The target was a DUF4402 domain-containing protein from Altererythrobacter.

Target sequence: MIRPIRAVSVADLSFGRLALAMGGAGGGTVTIDPRGGPGAYSGVVRPACGAEPSCLPHPARFAVSGEPGRSYRVLLPDTVEARGQRSAARLTVHALSLHSVASAGTASGLLDAEGEGAFSVGGTLTVGALASPDIYHASVPVTVTYD

Starting minibinder sequence: MRITLYPPNEGKRRRLELDEDDGRYEAFYFYDKNGRLVMLDIEERPSDDDDDDDDDYIEYVFFFDENGRLVEGYNDDDNGDFDPSDFDLDRFLR

In silico complex, binder last:
């Protein structure tokens, strides 16, 4: 019998706190590397906070459990929309990217001798020209399957 | 996930931390170039939550008009049942 594979969210994907720059006519982007580190900003989007830990961006992190030594794949959506609470404006999360602690061949990841693994997910947030200050919500569905 | 988008930061930046009996709060103040408060973002970590996770908080966002009056308030923990008058906002406006 093979153990079912499961992924549990340890940390959610966060683009940190963001502000619009004055005078820009377009939108902007924020890109988060799945390995961590500072965000990459372009266009009219700026980080809004200082170095406080609660304000910094970070990738999503997942713990995986299943059959020891088996490889697995992580399935990510092409895009998801983030919807504002105040307005009908939408932000786009896309270019989702994966980093796993261990991998083999073309597989996304590899479970260790205890049947455990881990992976992180980064991505790009696009803030359109019509976006307004608001709280936006999105859900990024993540699926794992044996390879 | 939540994504908080702030207005352009043309005025002073202000941050406040409060430790109260009902929880810990961190507030971020955003002002326009005339020094008027435009947006107030407050993170609440309730005291009955013994979790150390920085991502485990309730976020409140308040918007103000050009006369300094509260126009709208929202939180991310409620499907539209949040009433801004039920939140003790005055301790953040002093």
């Amino acid at each position: 019998m093979i153990r079912p594979i499961r992924a549990v969210s340890v940390a959610d994907l966060s683009f940190g706190r963001l502000a619009l720059a004055m005078g820009g006519a377009g939108g902007g982007t924020v890109t988060i590397d799945p390995r961590g580190g500072p965000g990459a900003y372009s266009g009219v989007v700026r980080p809004a906070c200082g170095a406080e830990p609660s304000c910094l961006p970070h990738p999503a992190r997942f713990a995986v459990s299943g059959e020891p030594g088996r490889s697995y794949r992580v399935l990510l959506p092409d895009t998801v929309e983030a919807r504002g609470q105040r307005s009908a404006a939408r932000l786009t999360v896309h270019a989702l990217s994966l980093h796993s602690v261990a991998s083999a061949g073309t597989a996304s990841g590899l479970l260790d001798a205890e049947g455990e693994g881990a992976f992180s997910v980064g991505g790009t947030l696009t803030v359109g020209a019509l976006a307004s200050p608001d709280i936006y919500h999105a859900s990024v569905p993540v699926t794992v399957t044996y390879d | 996930m939540r994504i908080t988008l702030y207005p352009p930061n043309e005025g002073k930046r202000r941050r406040l931390e409060l430790d109260e009996d009902d929880g810990r709060y961190e507030a971020f103040y955003f002002y326009d170039k005339n020094g008027r408060l435009v947006m107030l973002d407050i993170e609440e970590r309730p005291s009955d939550d013994d979790d150390d996770d920085d991502d485990d908080y309730i976020e409140y966002v308040f918007f103000f008009d050009e006369n300094g009056r509260l126009v709208e308030g929202y939180n991310d923990d409620d499907n539209g049942d949040f009433d801004p008058s039920d939140f003790d906002l005055d301790r953040f406006l002093r």

All structures and effects described here were predicted by computer, and none was measured.

## Mutant 1: F28R and D76K

With F28R and D76K, the binder ended up with far worse predicted binding than the starting design. Its Phe28 had rested against target Cys49, while its Asp76 only grazed target Gln85 and His137. The mutant could not be placed reliably on the target, so its contacts were unknown. Losing an aromatic contact or adding positive charge to this acidic binder may have been responsible. The starting design remained the running best.

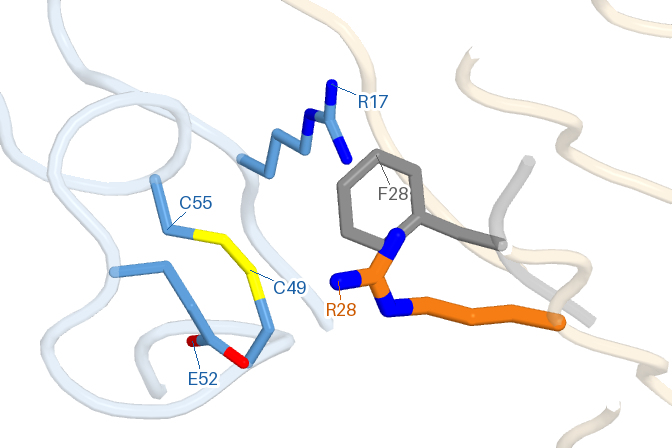
F28R near target Arg17, Cys49, Glu52 and Cys55, with the old side chain in gray, the new one in orange and target residues in blue. Each close-up shows one of several predicted models, with close polar atoms joined by dashes; a bond that most other predictions lack is treated as absent in the text.

## Mutant 2: L5R and R45V

The predicted effect of L5R and R45V on target engagement was a large reduction. Binder Leu5 had nestled among target Leu18, Ala19, Leu20, Ala131, Pro133 and Tyr136, whereas binder Arg45 merely brushed target Ser54. No dependable complex emerged. Burying a charge in such nonpolar surroundings is costly, making L5R the likelier culprit, though it was not tested alone. Both substitutions were dropped.

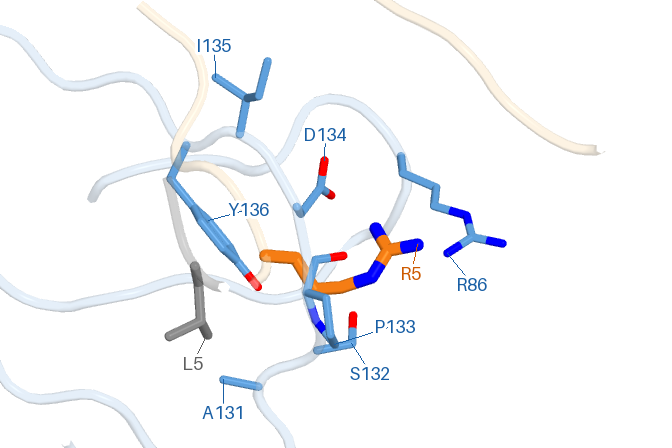
L5R, overlaid on the earlier design's pose, near target Ala131, Pro133 and Tyr136.

## Mutant 3: E59K and Y74T

Once E59K and Y74T were made, the binder was expected to grip the target far more loosely than the running best. Its Glu59 had formed a salt bridge with target Arg17 and touched target Ile135, and its Tyr74 had lain against target Gln85 and Arg86. The new binding mode was uncertain. Lysine would plausibly repel Arg17, and threonine offers much less surface than an aromatic ring. Neither was kept.

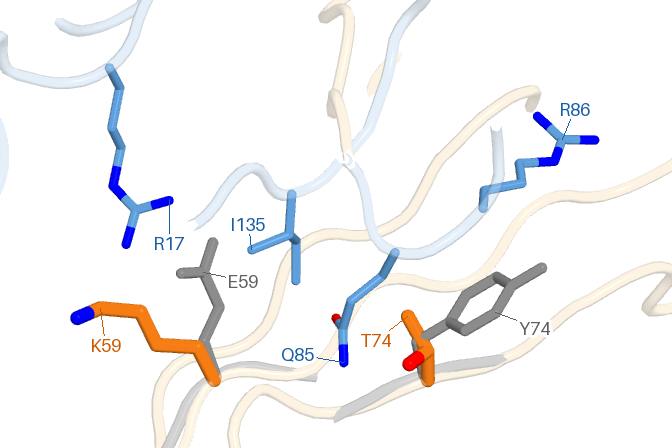
E59K and Y74T, overlaid on the earlier design's pose, with target Arg17, Gln85, Arg86 and Ile135.

## Mutant 4: E66K and D76S

As for E66K and D76S, predicted binding stayed about the same. Binder position 66, in a loop, made no lasting target contact with either charge. Binder Ser76 skimmed target Gln85 and His137 much as the aspartate had, and also brushed Ile135. These peripheral positions seemed to contribute little, and the running best was unchanged.

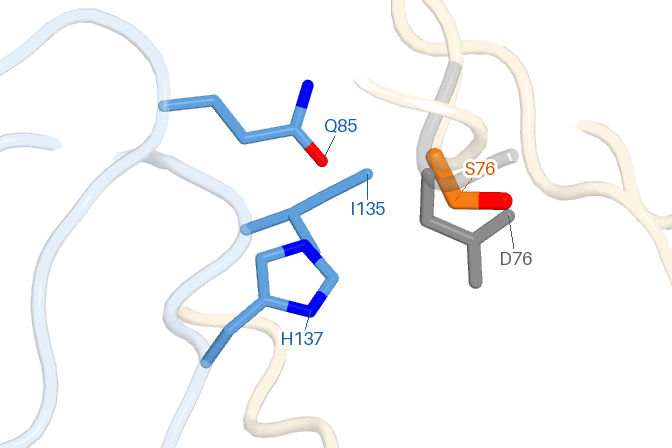
D76S beside target Gln85, Ile135 and His137.

## Mutant 5: R15H

Modelled target engagement with R15H was comparable to the running best. Binder Arg15 had formed a salt bridge with target Glu52, which the shorter, mostly neutral histidine hardly reached. The bridge thus appeared dispensable, although a new hydrogen bond from the backbone of binder Asp78 to target Gln85 may have compensated. Arg15 stayed.

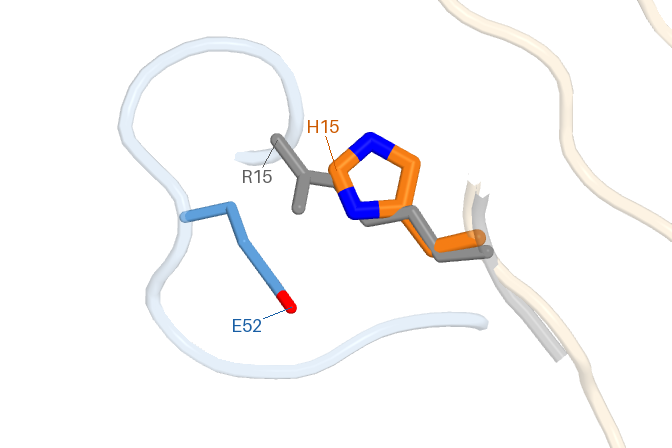
R15H beside target Glu52.

## Mutant 6: P8L and V61I

Once P8L and V61I were made, the predicted grip was far looser than that of the running best. Binder Pro8 had sat against target Leu20, Ala21 and Met22, and binder Val61 against target Ile135. Both replacements were nonpolar, yet the mutant found no convincing placement. The old contacts did not explain so large a loss, and the pair was discarded.

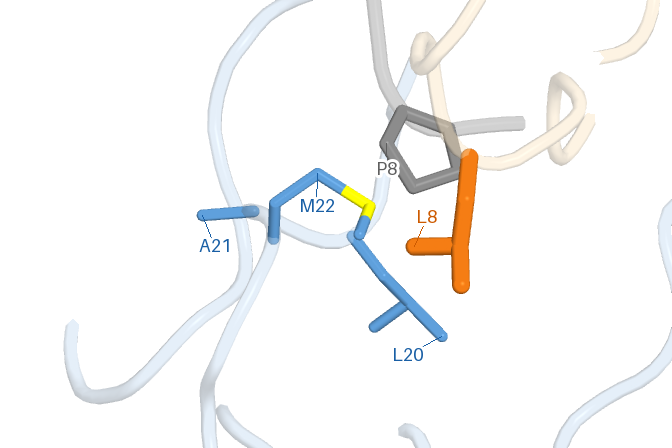
P8L near target Leu20, Ala21 and Met22.

## Mutant 7: F30L

With F30L, the binder ended up with far better predicted binding. Neither phenylalanine nor leucine at this third-strand position held a steady contact with the target. The changes lay elsewhere: binder Met1 reached target Val80, and binder Arg2 formed backbone hydrogen bonds with target Leu13 and Phe15, while a few other contacts lapsed. The smaller side chain may have let the binder's sheet settle differently, but no direct contact explained the gain. This mutant became the running best.

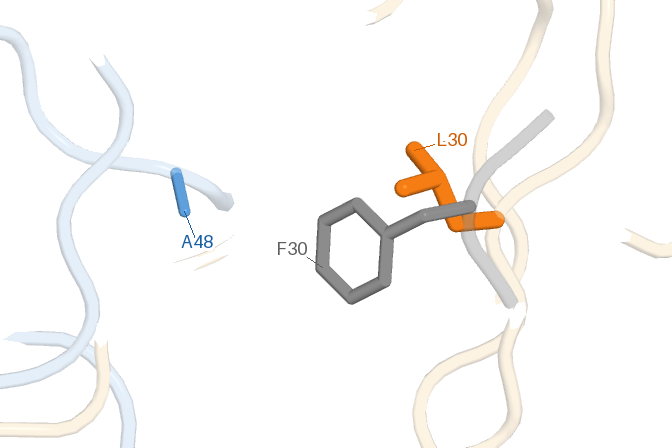
F30L with target Ala48.

## Mutant 8: D76S

The computed effect of D76S alone on target engagement was negligible. In the running best, binder Asp76 leaned on target Ile135 and His137; serine only grazed these and Gln85. The newly acquired contacts of binder Met1 and Arg2 also disappeared without evident cost, which cast doubt on them as the source of the F30L gain. Asp76 was retained.

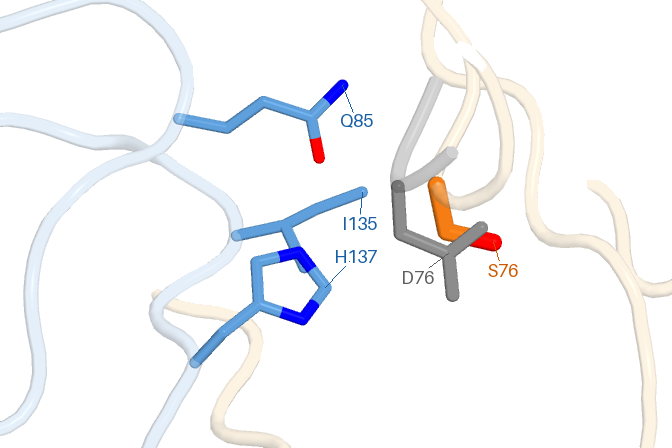
D76S near target Gln85, Ile135 and His137.

## Mutant 9: R13L and Y74F

Once R13L and Y74F were made, the binder was predicted to grip more tightly than the running best. Its Arg13 had touched target Ala48 and hydrogen-bonded to that residue's backbone; the leucine instead made a nonpolar contact with target Cys49. Binder Phe74 preserved the tyrosine's contacts with target Gln85, Arg86 and Ile135, suggesting that the hydroxyl was unnecessary. Either substitution could have supplied the gain, and both joined F30L in the running best.

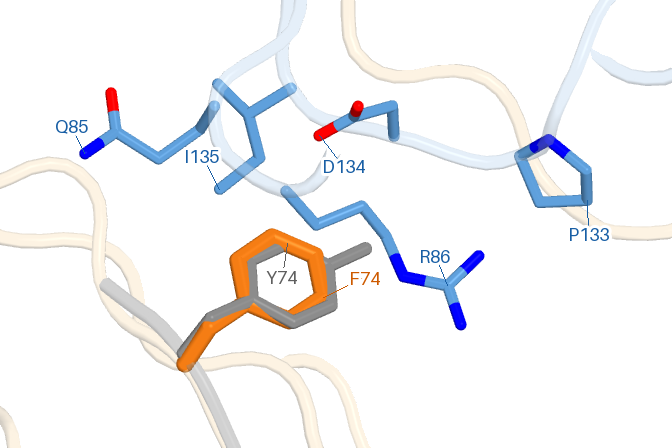
Y74F with target Gln85, Arg86, Pro133, Asp134 and Ile135.

## Mutant 10: M1N and F63W

As for M1N and F63W, the binder ended up with far weaker modelled binding. Its Met1 had reached into a hydrophobic pocket of target Leu13, Phe15, Val80, Ala82, Val93 and Ala138. Asparagine kept the backbone pairing with Ala138 and gained a backbone hydrogen bond to target Asp12, but lost most of the pocket. At binder position 63, tryptophan kept phenylalanine's contact with target Arg86 but lost Pro133. Reduced nonpolar burial was a plausible cause, and neither substitution was kept.

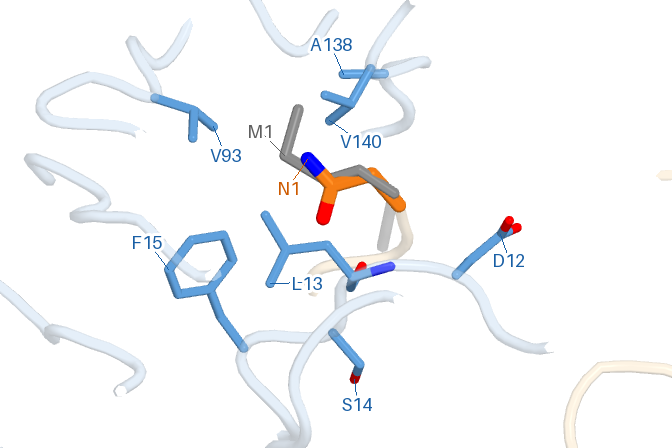
M1N among target Asp12, Leu13, Phe15, Val93 and Ala138.

## Mutant 11: Y6V and E10A

Predicted target engagement with Y6V and E10A fell far below the running best. Binder Tyr6 had lain against target Arg17 and Ala48 while pairing its backbone with target Leu18. Binder Glu10 had touched target Met22 and hydrogen-bonded to its backbone. The mutant's placement was unreliable, perhaps because these smaller side chains left that stretch of the interface poorly supported. The running best stood.

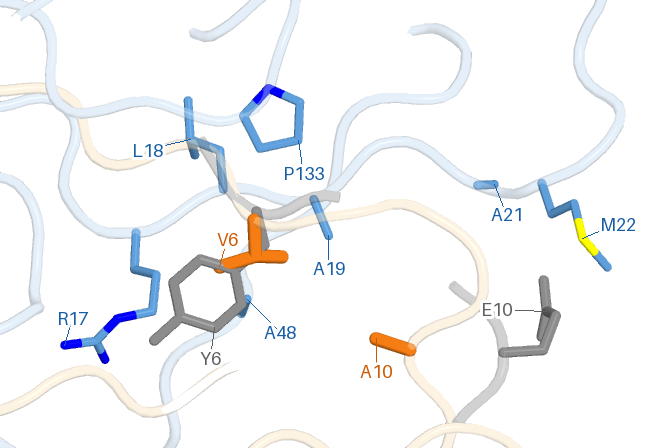
Y6V and E10A near target Arg17, Leu18, Met22 and Ala48.

## Mutant 12: L5H and E10Y

Once L5H and E10Y were made, the expected grip was far looser than that of the running best. Binder Leu5 had been enclosed by target Leu18, Val127, Ala131, Pro133 and Tyr136, with binder Glu10 against target Met22. No trustworthy complex resulted. A polar ring probably suited the Leu5 pocket poorly, echoing L5R, although the bulky tyrosine could also have interfered. Both were dropped.

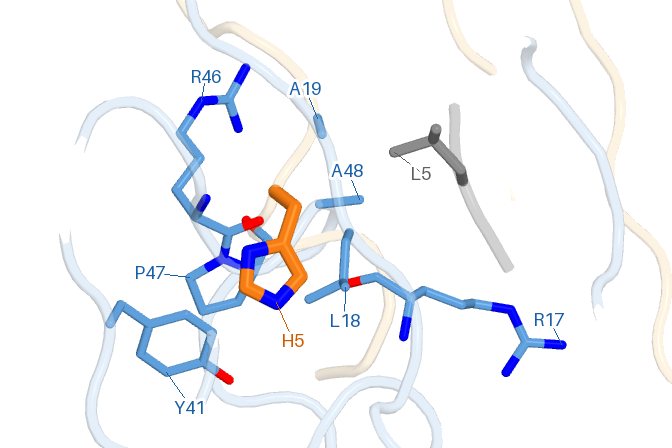
L5H, overlaid on the earlier design's pose, with target Arg17, Leu18, Ala19 and Ala48.

## Mutant 13: V61W and E72D

With V61W and E72D, the binder ended up with better predicted binding. Its Val61 had touched only target Ile135, whereas tryptophan spread across Pro133, Asp134 and Ile135. Binder Asp72, though shorter than glutamate, preserved the salt bridge with target Arg86. Elsewhere, binder Tyr6 regained a hydrogen bond to target Arg17. The broad indole ring seemed the likelier source of the gain, but was not tested separately. Both substitutions entered the running best.

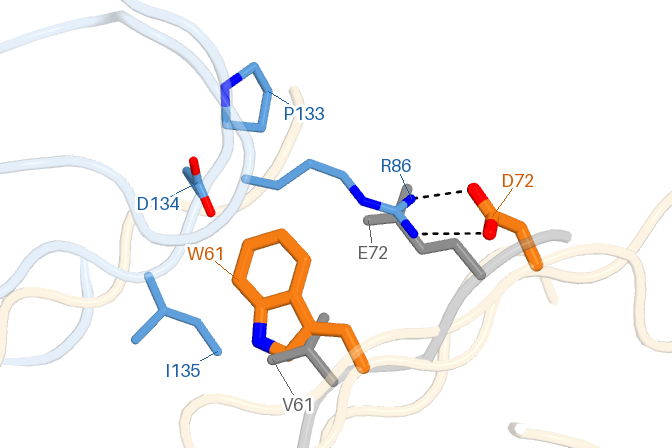
V61W and E72D with target Arg86, Pro133, Asp134 and Ile135.

## Mutant 14: N9P and E10D

N9P and E10D left computed target engagement comparable to the running best. Binder position 9 only skirted target Ala19 and Leu20, whether as asparagine or proline. Binder Asp10 largely gave up the glutamate's contact with target Met22. That contact therefore seemed inessential, pointing toward positions 6 and 5 in the earlier Glu10 mutants. The pair was not adopted.

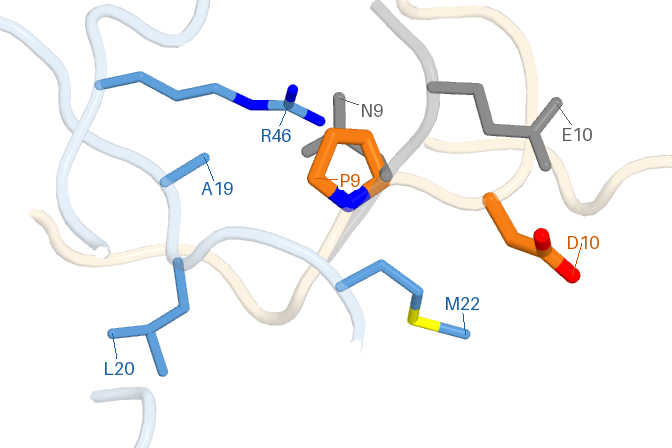
N9P and E10D near target Ala19, Leu20, Met22 and Arg46.

## Mutant 15: P8K and Y57F

Once P8K and Y57F were made, the binder was predicted to grip about as tightly as the running best. Its Lys8 met target Leu20 and Met22 as proline had, presumably through the nonpolar part of its side chain. Binder Phe57 lost only the tyrosine's faint contact with target Arg17. Proline was apparently not required at position 8, leaving the P8L and V61I result unexplained. Neither substitution was carried forward.

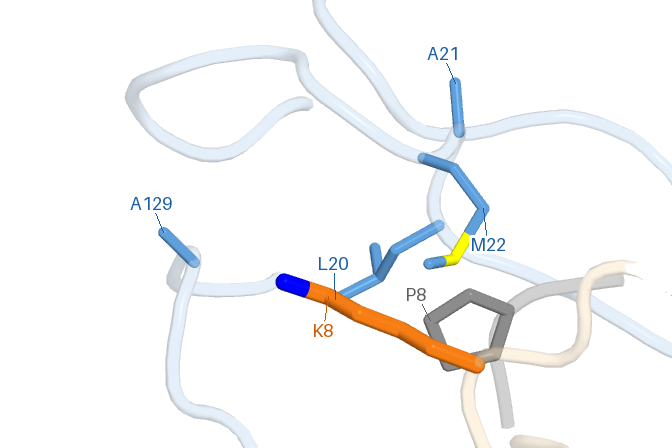
P8K near target Leu20, Ala21 and Met22.

## Mutant 16: L5M and Y6F

As for L5M and Y6F, predicted binding was far worse. Binder Leu5 had fitted among target Leu18, Ala19, Leu20 and Tyr136, and binder Tyr6 had hydrogen-bonded to target Arg17 while contacting Ala19 and Ala48. Despite the conservative chemistry, the mutant had no reliable binding mode. The pocket may have needed leucine's branched shape, or the tyrosine hydroxyl may have mattered, although earlier designs had managed without that hydrogen bond. Both were discarded.

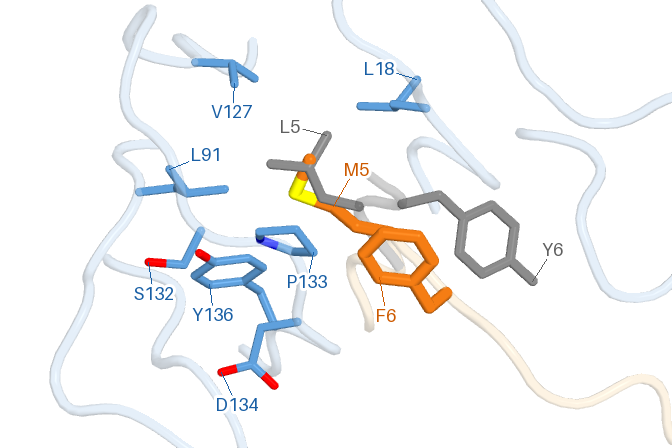
L5M and Y6F with target Leu18, Val127, Pro133 and Tyr136.

## Mutant 17: W61A and N75K

The predicted effect of W61A and N75K on target engagement was a large drop. Binder Trp61 had covered target Pro133, Asp134 and Ile135, but alanine scarcely reached Ile135. Binder position 75 only brushed target Gln85 before and after, though a backbone hydrogen bond from binder Gly73 to target Arg86 was lost. Removing the large ring was the more plausible cause, and the running best was kept.

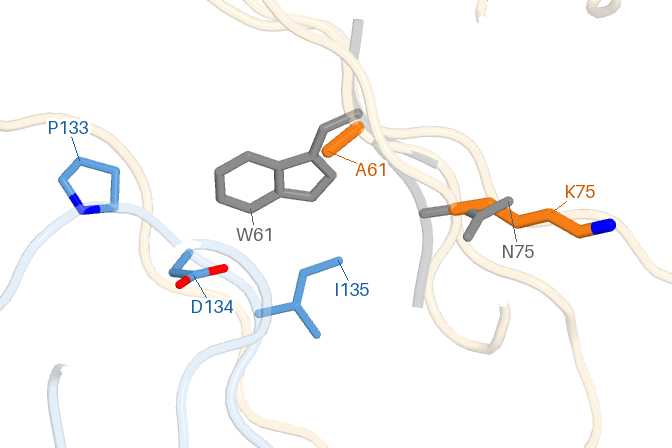
W61A and N75K with target Pro133, Asp134 and Ile135.

## What the predictions favored

The best design overall was mutant 13, carrying R13L, F30L, V61W, E72D and Y74F. Its modelled interface was confident, and it was predicted to bind far better than the starting design.

Final sequence: MRITLYPPNEGKLRRLELDEDDGRYEAFYLYDKNGRLVMLDIEERPSDDDDDDDDDYIEYWFFFDENGRLVDGFNDDDNGDFDPSDFDLDRFLR

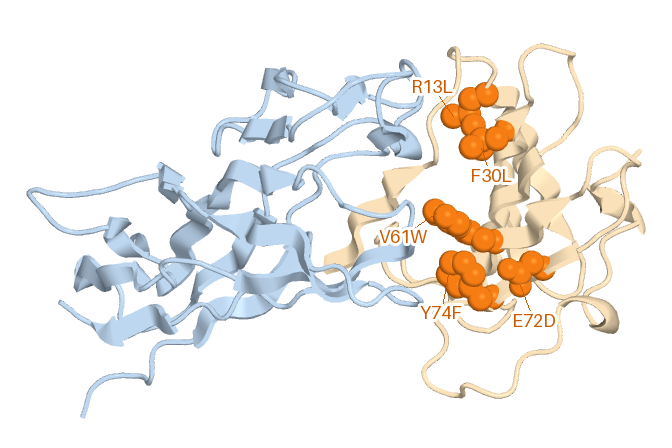
The final complex, with the target in pale blue, the binder in pale orange and side chains that differ from the start as orange spheres.

The predictions favored a binder whose first strand paired its backbone with target Leu18 and Leu20 on one side and Asp134, Tyr136 and Ala138 on the other. Along that strand, nonpolar Met1, Ile3 and Leu5 filled hydrophobic sites, and Tyr6 lay against target Arg17. Every mutant altering position 1, 5 or 6 fared far worse, though each carried another substitution.

Around this core, the favored design placed acidic Asp41, Glu43 and Glu59 against target Arg17, and Asp72 against target Arg86. It used a broad aromatic at position 61 over target Pro133 to Ile135, another at position 74 beside target Gln85 and Arg86, and nonpolar Leu13 and Phe28 near target Cys49 and Cys55, respectively. Leucine at position 30 gave the clearest single benefit, apparently indirectly.

Binder positions 9, 15, 57, 66 and 76 tolerated some change, as did 8 with lysine and 10 with aspartate. The predictions argued against polar or charged side chains in the first strand's pockets, positive charge facing target Arg17, and small residues in place of the interface aromatics.